# Tuning a minibinder against a glycogen debranching N-terminal domain

The target's only cysteine sat at the end of a strand, beside an arginine, in a site that mixed greasy side chains with charged ones. That target was a glycogen debranching N-terminal domain-containing protein from Hyphomicrobiales, possibly just one domain of it, and the binder was a 69-residue minibinder. All structures and binding outcomes here were computed, not measured.

Target sequence: MSFKVPVGPAQIVIHGGQTILMSKLTGQIDYPSDKGLYFRDTRLLSAWAVYANGEPWDLLNGGAVSYDVARIFLINRAFATEDGAVPAQTLGLVLGRVIDGGMHEDLDITNYGLKPVRFNLEIALRCDFADIFEVEADHIVRRGHIGAR

Starting binder: SKVRIRLDITPDGPTTVTFRAASPDEPAFTFEIKATGDVEVYIKVDADIDDDDDDPSAEITVDEVRLDR

Predicted structure:
Amino acid sequence: MSFKVPVGPAQIVIHGGQTILMSKLTGQIDYPSDKGLYFRDTRLLSAWAVYANGEPWDLLNGGAVSYDVARIFLINRAFATEDGAVPAQTLGLVLGRVIDGGMHEDLDITNYGLKPVRFNLEIALRCDFADIFEVEADHIVRRGHIGAR
Amino acid sequence: SKVRIRLDITPDGPTTVTFRAASPDEPAFTFEIKATGDVEVYIKVDADIDDDDDDPSAEITVDEVRLDR
């Protein structure tokens, strides 16, 4: 029986105090979804995506290091620049995330190639201030007799 | 041969969030915005990273902020 591996959530969860961050394994937050950065019951970050000249990054590895810290290792896809193409797996991007009164993130970019690289690191963010109960209400199914307890 | 960008996303109660982006190494720059409603932010970092460790550089430009959308 090859499927007895537990089905875990395809996400990274870190938290501290009144703040919780839920993201994909890539560190991205797709919109719409129930993922995001929540302070108390309010979502303050509802989308987070990173690109290199319009191309998404690929996941190498990553996850929570502790309950409040995550590290995510990304590598570039091939992309074009005015100075020529940059091959895949030339640039590393490390996301270091800490939850401490908010989300504090370092984005560290390393050039492993032999030539200088000039490019645009692009970060798209959204803050929709959705209430967590409104998000959950859209997905909560009240079964008749189960809802009667 | 490393460029670092710091992003801080800090609640100011349930109705306000502060975005701060910075290059913590020299030359340093920062920007900060406060959002009180549904907002999209697009940050563009013009990064110039060579294998020579003498002169890596990055410049943050905020290209687009849409409020109430």

In the starting model, the binder's first strand paired with the target from M103 to N111, and its fourth strand paired from V117 to C127. Each mutant was built on, and compared with, the best design up to that point, called the working design.

## 1. D51P

Here's what D51P did to this binder: it raised predicted affinity. In the loop after the fourth strand, the aspartate had rested against target L114 alone, whereas proline nestled against N111, G113, L114 and K115. A rigid, uncharged ring probably suited this target turn better than a carboxylate that prefers water. Binder Y42 lost its hold on target E122, but the mutant still became the working design.

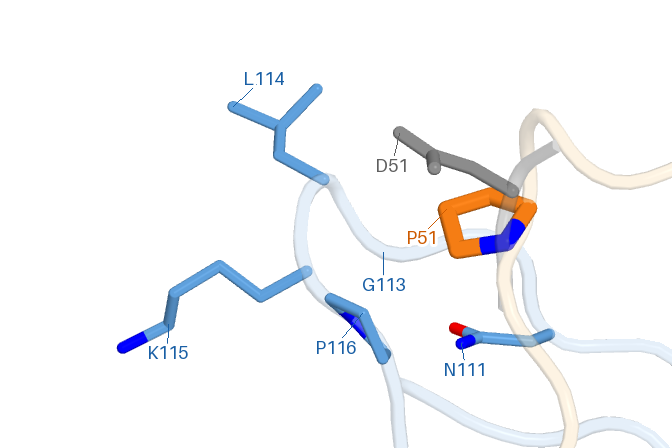
D51P beside target N111, G113, L114, K115 and P116, with the old side chain gray, the new one orange and target residues blue. The close-ups each come from a single predicted structure, whose polar contacts are dashed; the text goes by what most predictions agree on, which may be fewer bonds.

## 2. A35L/K44L

Next came A35L/K44L, and the predicted call was sharply reduced binding. The binder docked differently. Position 35, in the third strand, went from grazing target F129 to lying against I109, at the other end of the site. Position 44, in the fourth, left target N120 for E122 and made backbone hydrogen bonds with L121 and I123. That suggested a shifted strand pairing, though neither swap could be blamed individually.

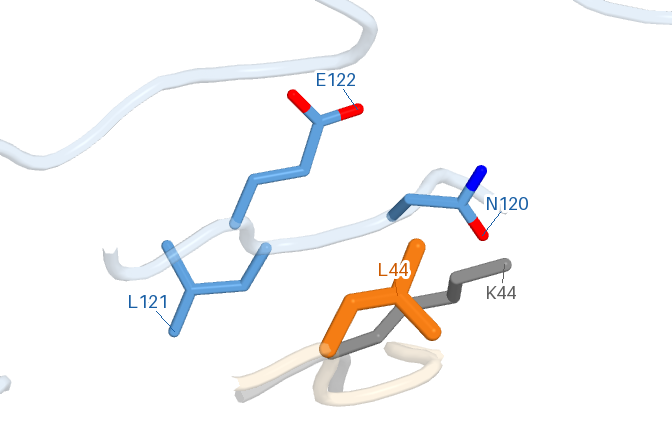
K44L with target N120, L121 and E122.

## 3. S1G

Predicted affinity following S1G turned out essentially unchanged. The N-terminal serine had only brushed target I109 and T110 in the working design, and glycine made a backbone hydrogen bond with N111. Such a bond needs no side chain, and at a chain end it was probably worth little. Serine stayed.

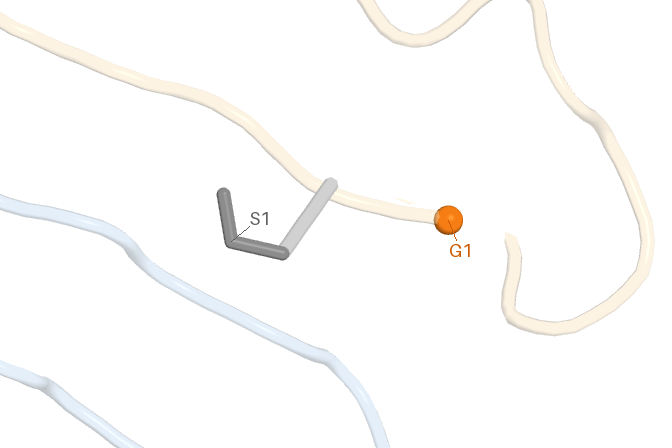
S1G, with the old binder laid onto the new pose and no target residue near enough to draw.

## 4. R69L

The binder with R69L was a comparable predicted hit to the working design. The C-terminal arginine had skimmed target H145, and leucine found no lasting partner. Binder Y42 regained its hydrogen bond to target E122 without any evident benefit. The tail's last charge looked dispensable, but the swap was not kept.

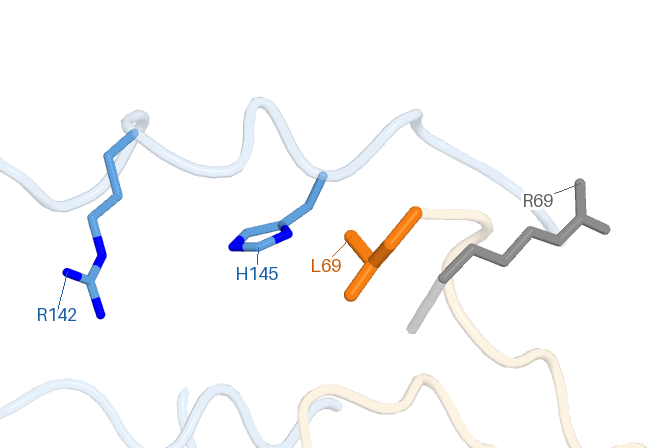
R69L near target R142 and H145.

## 5. L7H/A35Q

Here's what L7H/A35Q did: it lowered predicted affinity. In the first strand, leucine had leaned on target L125. Histidine kept the backbone bond to target E105, added a hydrogen bond to that residue and touched W48, but gave up L125. Glutamine at binder position 35 settled against target F129, while binder V17 lost target L44 and C127. A polar ring among greasy side chains may have been costly, though the two swaps were not separated.

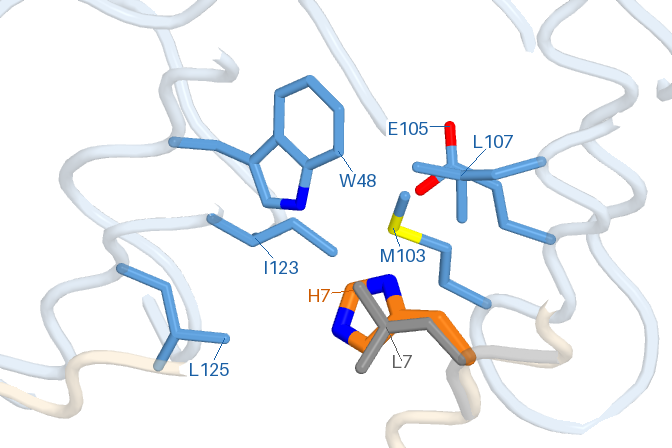
L7H among target W48, M103, E105, L107, I123 and L125.

## 6. R6P/D38N

For R6P/D38N, the predicted call was much weaker binding, in a different pose. Binder R6 had formed a salt bridge with target D106, and proline held on to nothing. Binder D38, in the loop before the fourth strand, had bridged to target R126, while the asparagine ended up far away by N111, P116 and V117. Both charge pairs were gone, and proline, lacking a backbone NH, may also have disturbed the first strand.

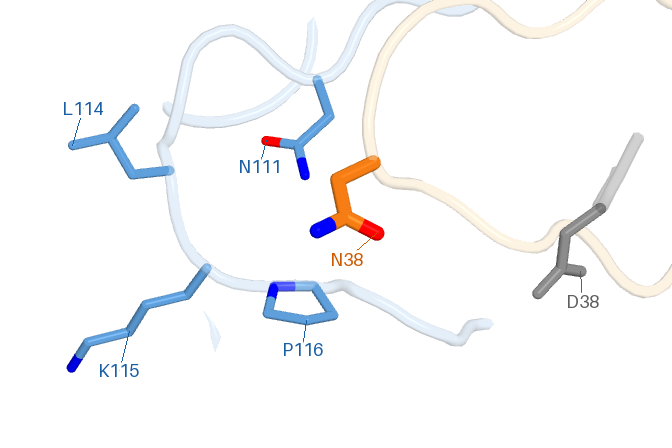
D38N near target N111, L114, K115 and P116, with the old binder laid onto the new pose.

## 7. R6P/K44R

Predicted affinity following R6P/K44R came out lower. The pose changed again, and proline again lost the salt bridge to target D106. Arginine at binder position 44 moved from target N120 to E122 and paired its backbone with L121 and I123, just as leucine had in mutant 2. Proline was a reasonable suspect, but both mutants that changed K44 also slipped, so the cause remained open.

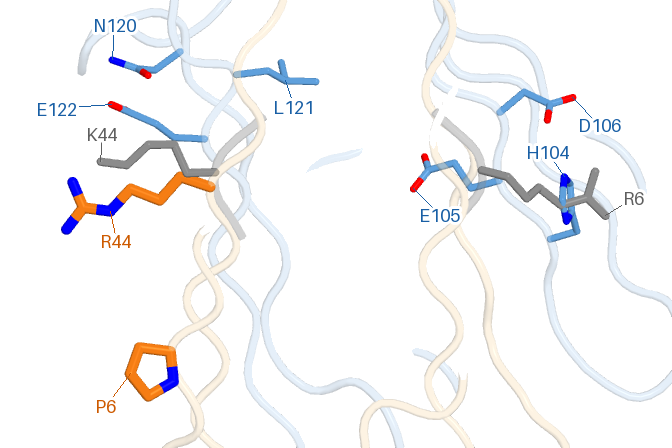
K44R and R6P with target H104, E105, D106, N120, L121 and E122.

## 8. R6L/L67R

With R6L/L67R, the binder was predicted to be about as strong a hit as the working design. Leucine at position 6 still lay against target D106, without the salt bridge. In the tail, L67 had lacked a stable contact, and its replacement arginine sat against target R126 despite their like charges. Unless the swaps offset each other, the D106 bridge was expendable, which hinted that proline's trouble lay in the backbone. Neither swap was kept.

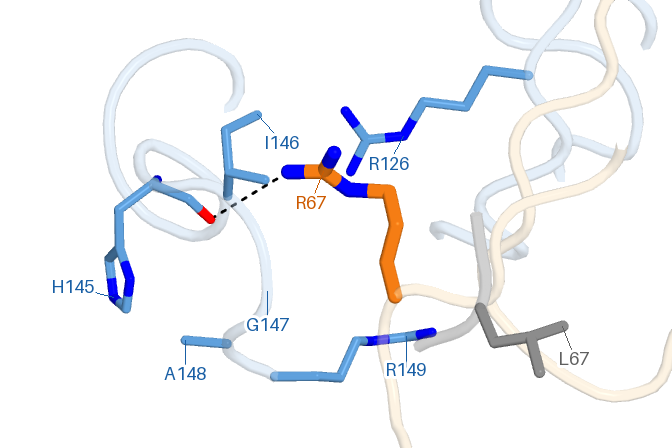
L67R with target R126, H145, I146, G147, A148 and R149.

## 9. K2S

Here's what K2S did to predicted affinity: it left it about the same. Lysine, at the start of the first strand, had only grazed target I109 and T110, and serine sat against T110. With no salt bridge to lose, a small polar residue apparently served equally well. Lysine remained in the working design.

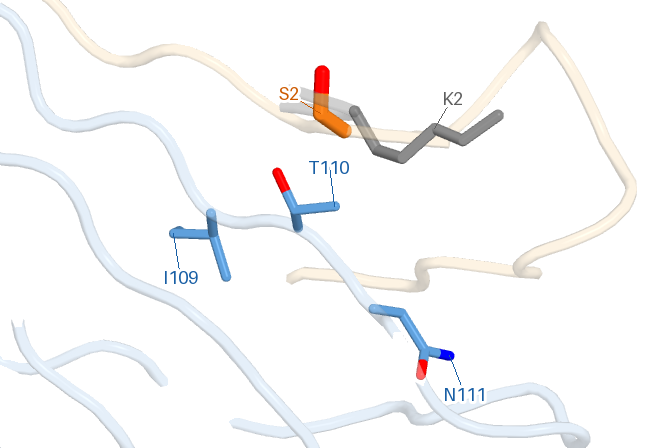
K2S beside target I109, T110 and N111.

## 10. R4D/I43E

The predicted call on R4D/I43E was reduced binding. Binder R4 had reached from the first strand to salt-bridge target D106 and D108, whereas aspartate put a negative charge next to D108. In the fourth strand, glutamate at position 43 kept the backbone bond with target I123 but laid an acid against that hydrophobic residue. Either mismatch could have hurt, and a new bridge from binder K2 to target D108 did not rescue the mutant.

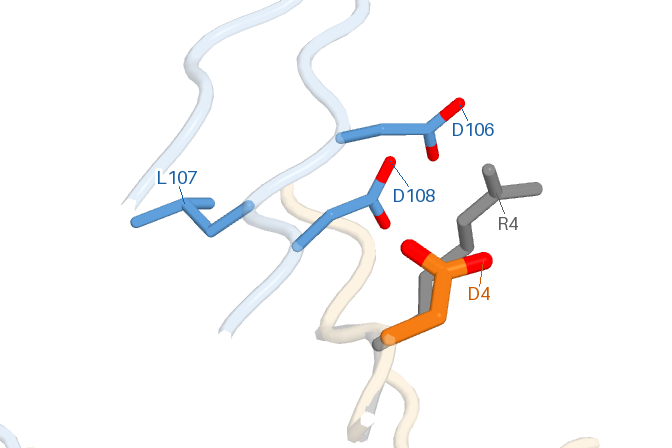
R4D opposite target D106, L107 and D108.

## 11. V17I

Modelled affinity following V17I was more or less unchanged. From the second strand, valine and isoleucine both touched target L44, C127 and F129. This hydrophobic patch seemed to have room for an extra carbon without rewarding it, so valine stayed.

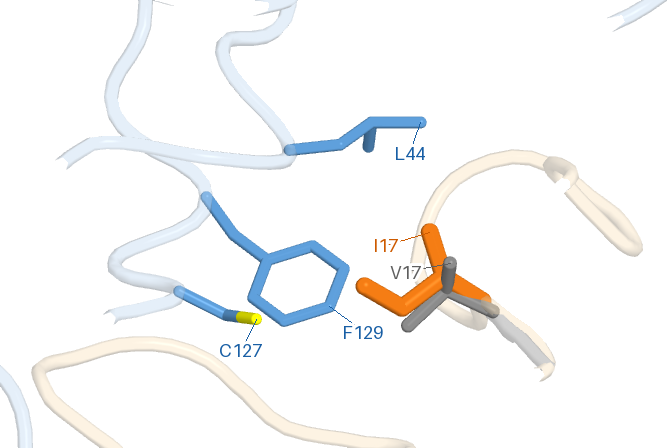
V17I against target L44, C127 and F129.

## 12. S1T

The binder with S1T came out level with the working design in predicted binding. Where serine had lightly touched target I109 and T110, threonine made the same backbone bond to N111 that glycine had. The first position appeared indifferent among these small residues, and the swap was left behind.

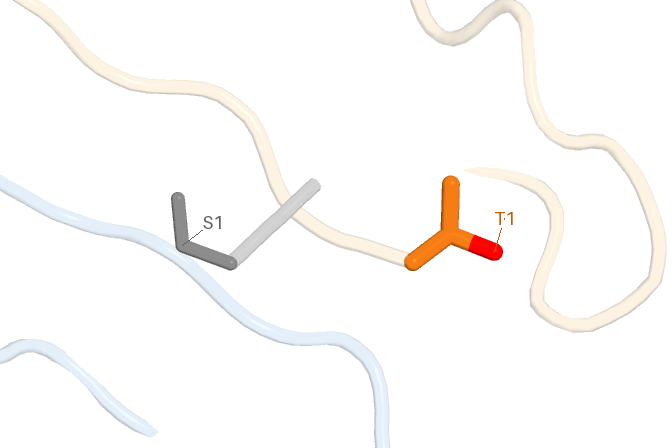
S1T, with the old binder laid onto the new pose and no target residue within drawing range.

## 13. P14I

Here's what P14I did: it weakened predicted binding. The proline, in the loop between the first two strands, had made only glancing contact with target F39, R40, T42 and F129, and isoleucine made none that held. Binder P11 and V17, on either side, both lost target L44. The likely reading was that proline shaped the turn that positioned these neighbors.

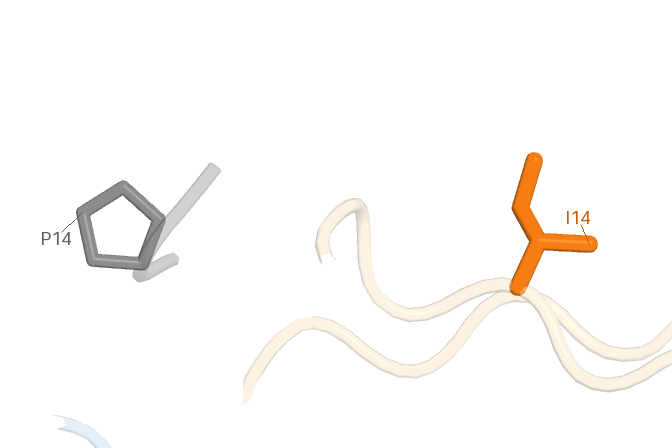
P14I, with the old binder laid onto the new pose and no target residue close enough to show.

## 14. F19K/R69Y

For F19K/R69Y, the predicted call was weaker binding. Binder F19, in the second strand, had covered target L125 and C127, and lysine engaged neither. At the C-terminus, tyrosine traded a faint touch on target H145 for a hydrogen bond to the G144 backbone. Since position 69 had already tolerated leucine, losing the aromatic cover seemed the likelier cause, although F19K was never tried alone.

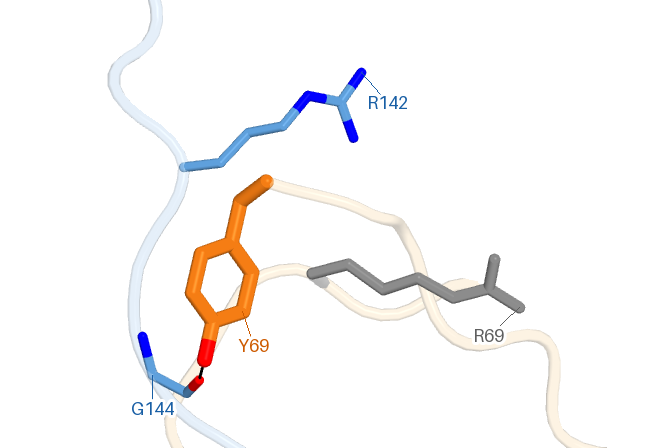
R69Y near target R142 and G144, with the old binder laid onto the new pose.

## 15. T16G/D48V

Predicted affinity following T16G/D48V turned out higher. Position 16, in the second strand, stayed peripheral, with glycine brushing target L44 as well as F129. In the fourth strand, valine lay against target R118 as aspartate had. Elsewhere, binder I5 and L7 gained contact with target L107, and L7 also reached I123.

Valine favors strands and the aspartate had made no salt bridge, so a better-seated strand was plausible, but neither swap was isolated. Both joined D51P in the working design.

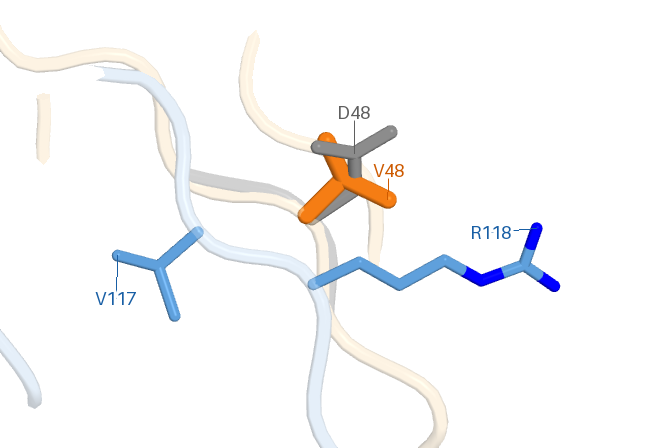
D48V beside target V117 and R118.

## 16. R66D

The binder with R66D was a weaker predicted hit than the updated working design. Neither residue at this fifth-strand position held a target contact, so direct interactions did not explain the result. Binder L7 lost target L107 and I123, and binder I43 lost L125. Reversing a charge on an already acidic binder may have unsettled its own sheet.

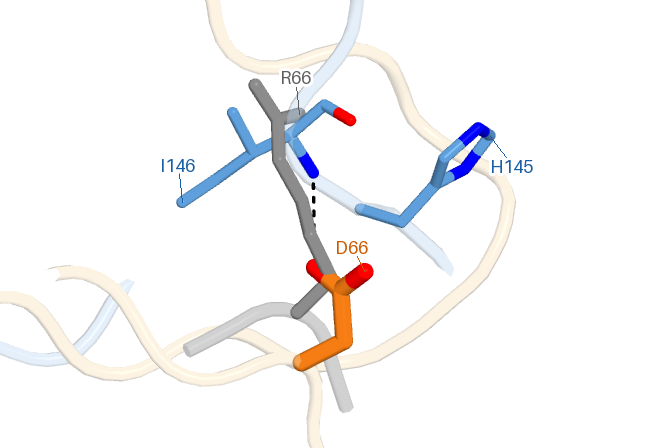
R66D near target H145 and I146.

## 17. D38N

Here's what D38N did on its own: it lowered predicted affinity. Aspartate had salt-bridged target R126 and rested on D128, while the similarly sized but neutral asparagine lay against R142 instead. Binder E40 picked up a bridge to R126, which did not make up the difference, and binder V3 and L7 lost hydrophobic contacts. That pointed to the charge at position 38 mattering, in keeping with mutant 6.

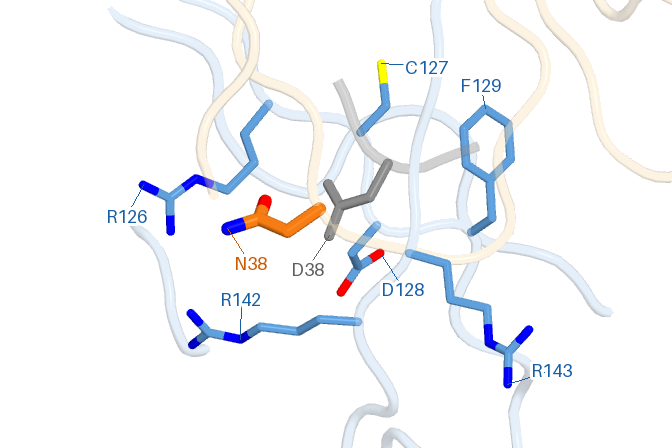
D38N with target R126, C127, D128, F129, R142 and R143.

## 18. V3I/I5V

The predicted call on V3I/I5V was no real change in binding. These first-strand positions kept their backbone bonds to target I109 and L107, respectively, but lost side-chain contact with them. Binder R4 gained a salt bridge to target D106. Both replacements were branched strand formers, which probably preserved the pairing. Neither was adopted.

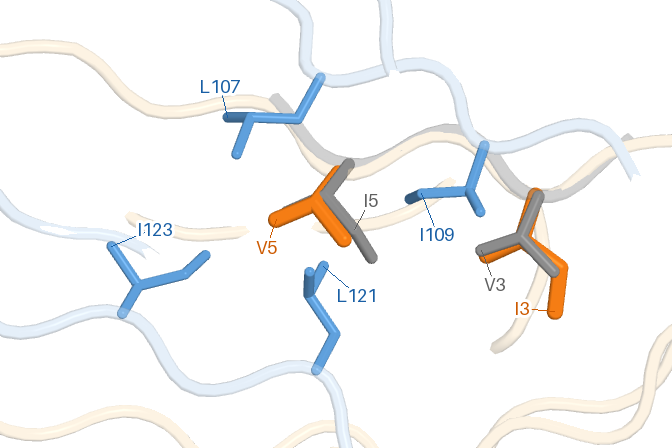
I5V and V3I with target L107, I109, L121 and I123.

## 19. P11K/V39L

Predicted affinity following P11K/V39L came out lower. At the end of the first strand, proline had sat against target F39 and L44, and lysine kept only F39. Leucine at binder position 39 retained the fourth strand's backbone bond to target C127 and added side-chain contact there. Binder V17 also lost target L44, so uncovering that leucine was a plausible cost, though the swaps were only tried together.

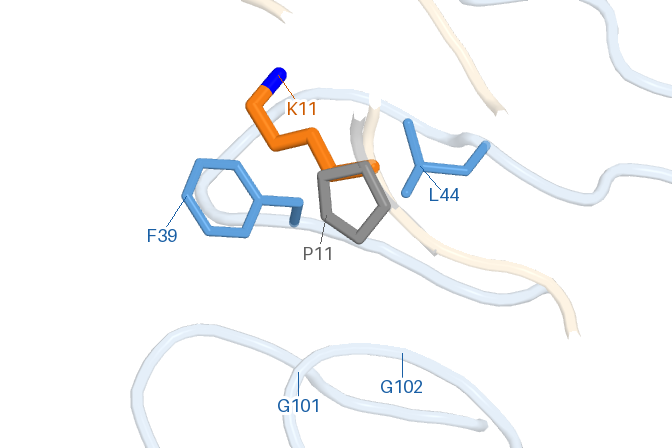
P11K with target F39, L44, G101 and G102.

## The overall best design

Mutant 15, carrying T16G/D48V/D51P, was the best design. It was predicted to bind better than the start, with a confidently modelled interface.

Final binder: SKVRIRLDITPDGPTGVTFRAASPDEPAFTFEIKATGDVEVYIKVDAVIDPDDDDPSAEITVDEVRLDR

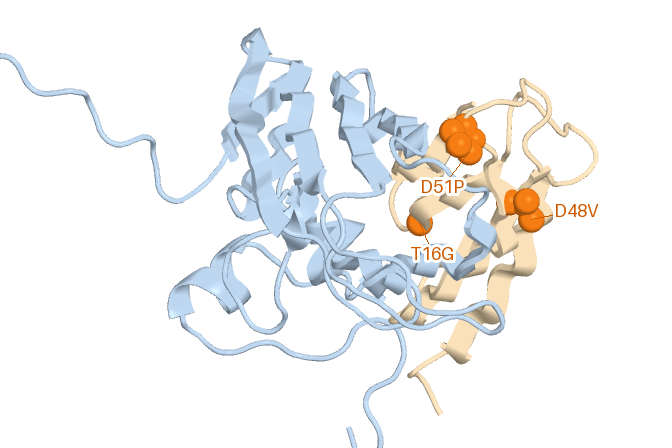
The whole final complex, with the target pale blue, the binder pale orange and side chains that differ from the start shown as orange spheres.

## What the predictions favored

The predictions favored a binder that paired along both target strands, through positions 3, 5, 7 and 9 on one side and 39, 41, 43, 45, 47 and 49 on the other. These carried hydrophobic side chains, several of them covering target L107, I109, L121, I123 and L125. Binder V17 or I17 suited the patch around target C127, with F19 alongside on L125. Mutants that put polar or charged residues at 7, 19 or 43 all fared worse, though each carried a second swap.

Among the charges, an acid at binder position 38 facing target R126 had the clearest support. The best design also paired binder R4 with target D108 and binder D46 with target R118, while the bridge from R6 looked optional. Proline was favored at 51 against the target's turn, at 14 in the binder's own turn and, less certainly, at 11. G16 and V48 were favored as a pair.

The predictions argued against an acid at 66 and, from paired swaps only, against an acid at 4, proline at 6 or replacing K44. Swaps at the chain ends, at positions 1, 2 and 69, made little difference when tried alone.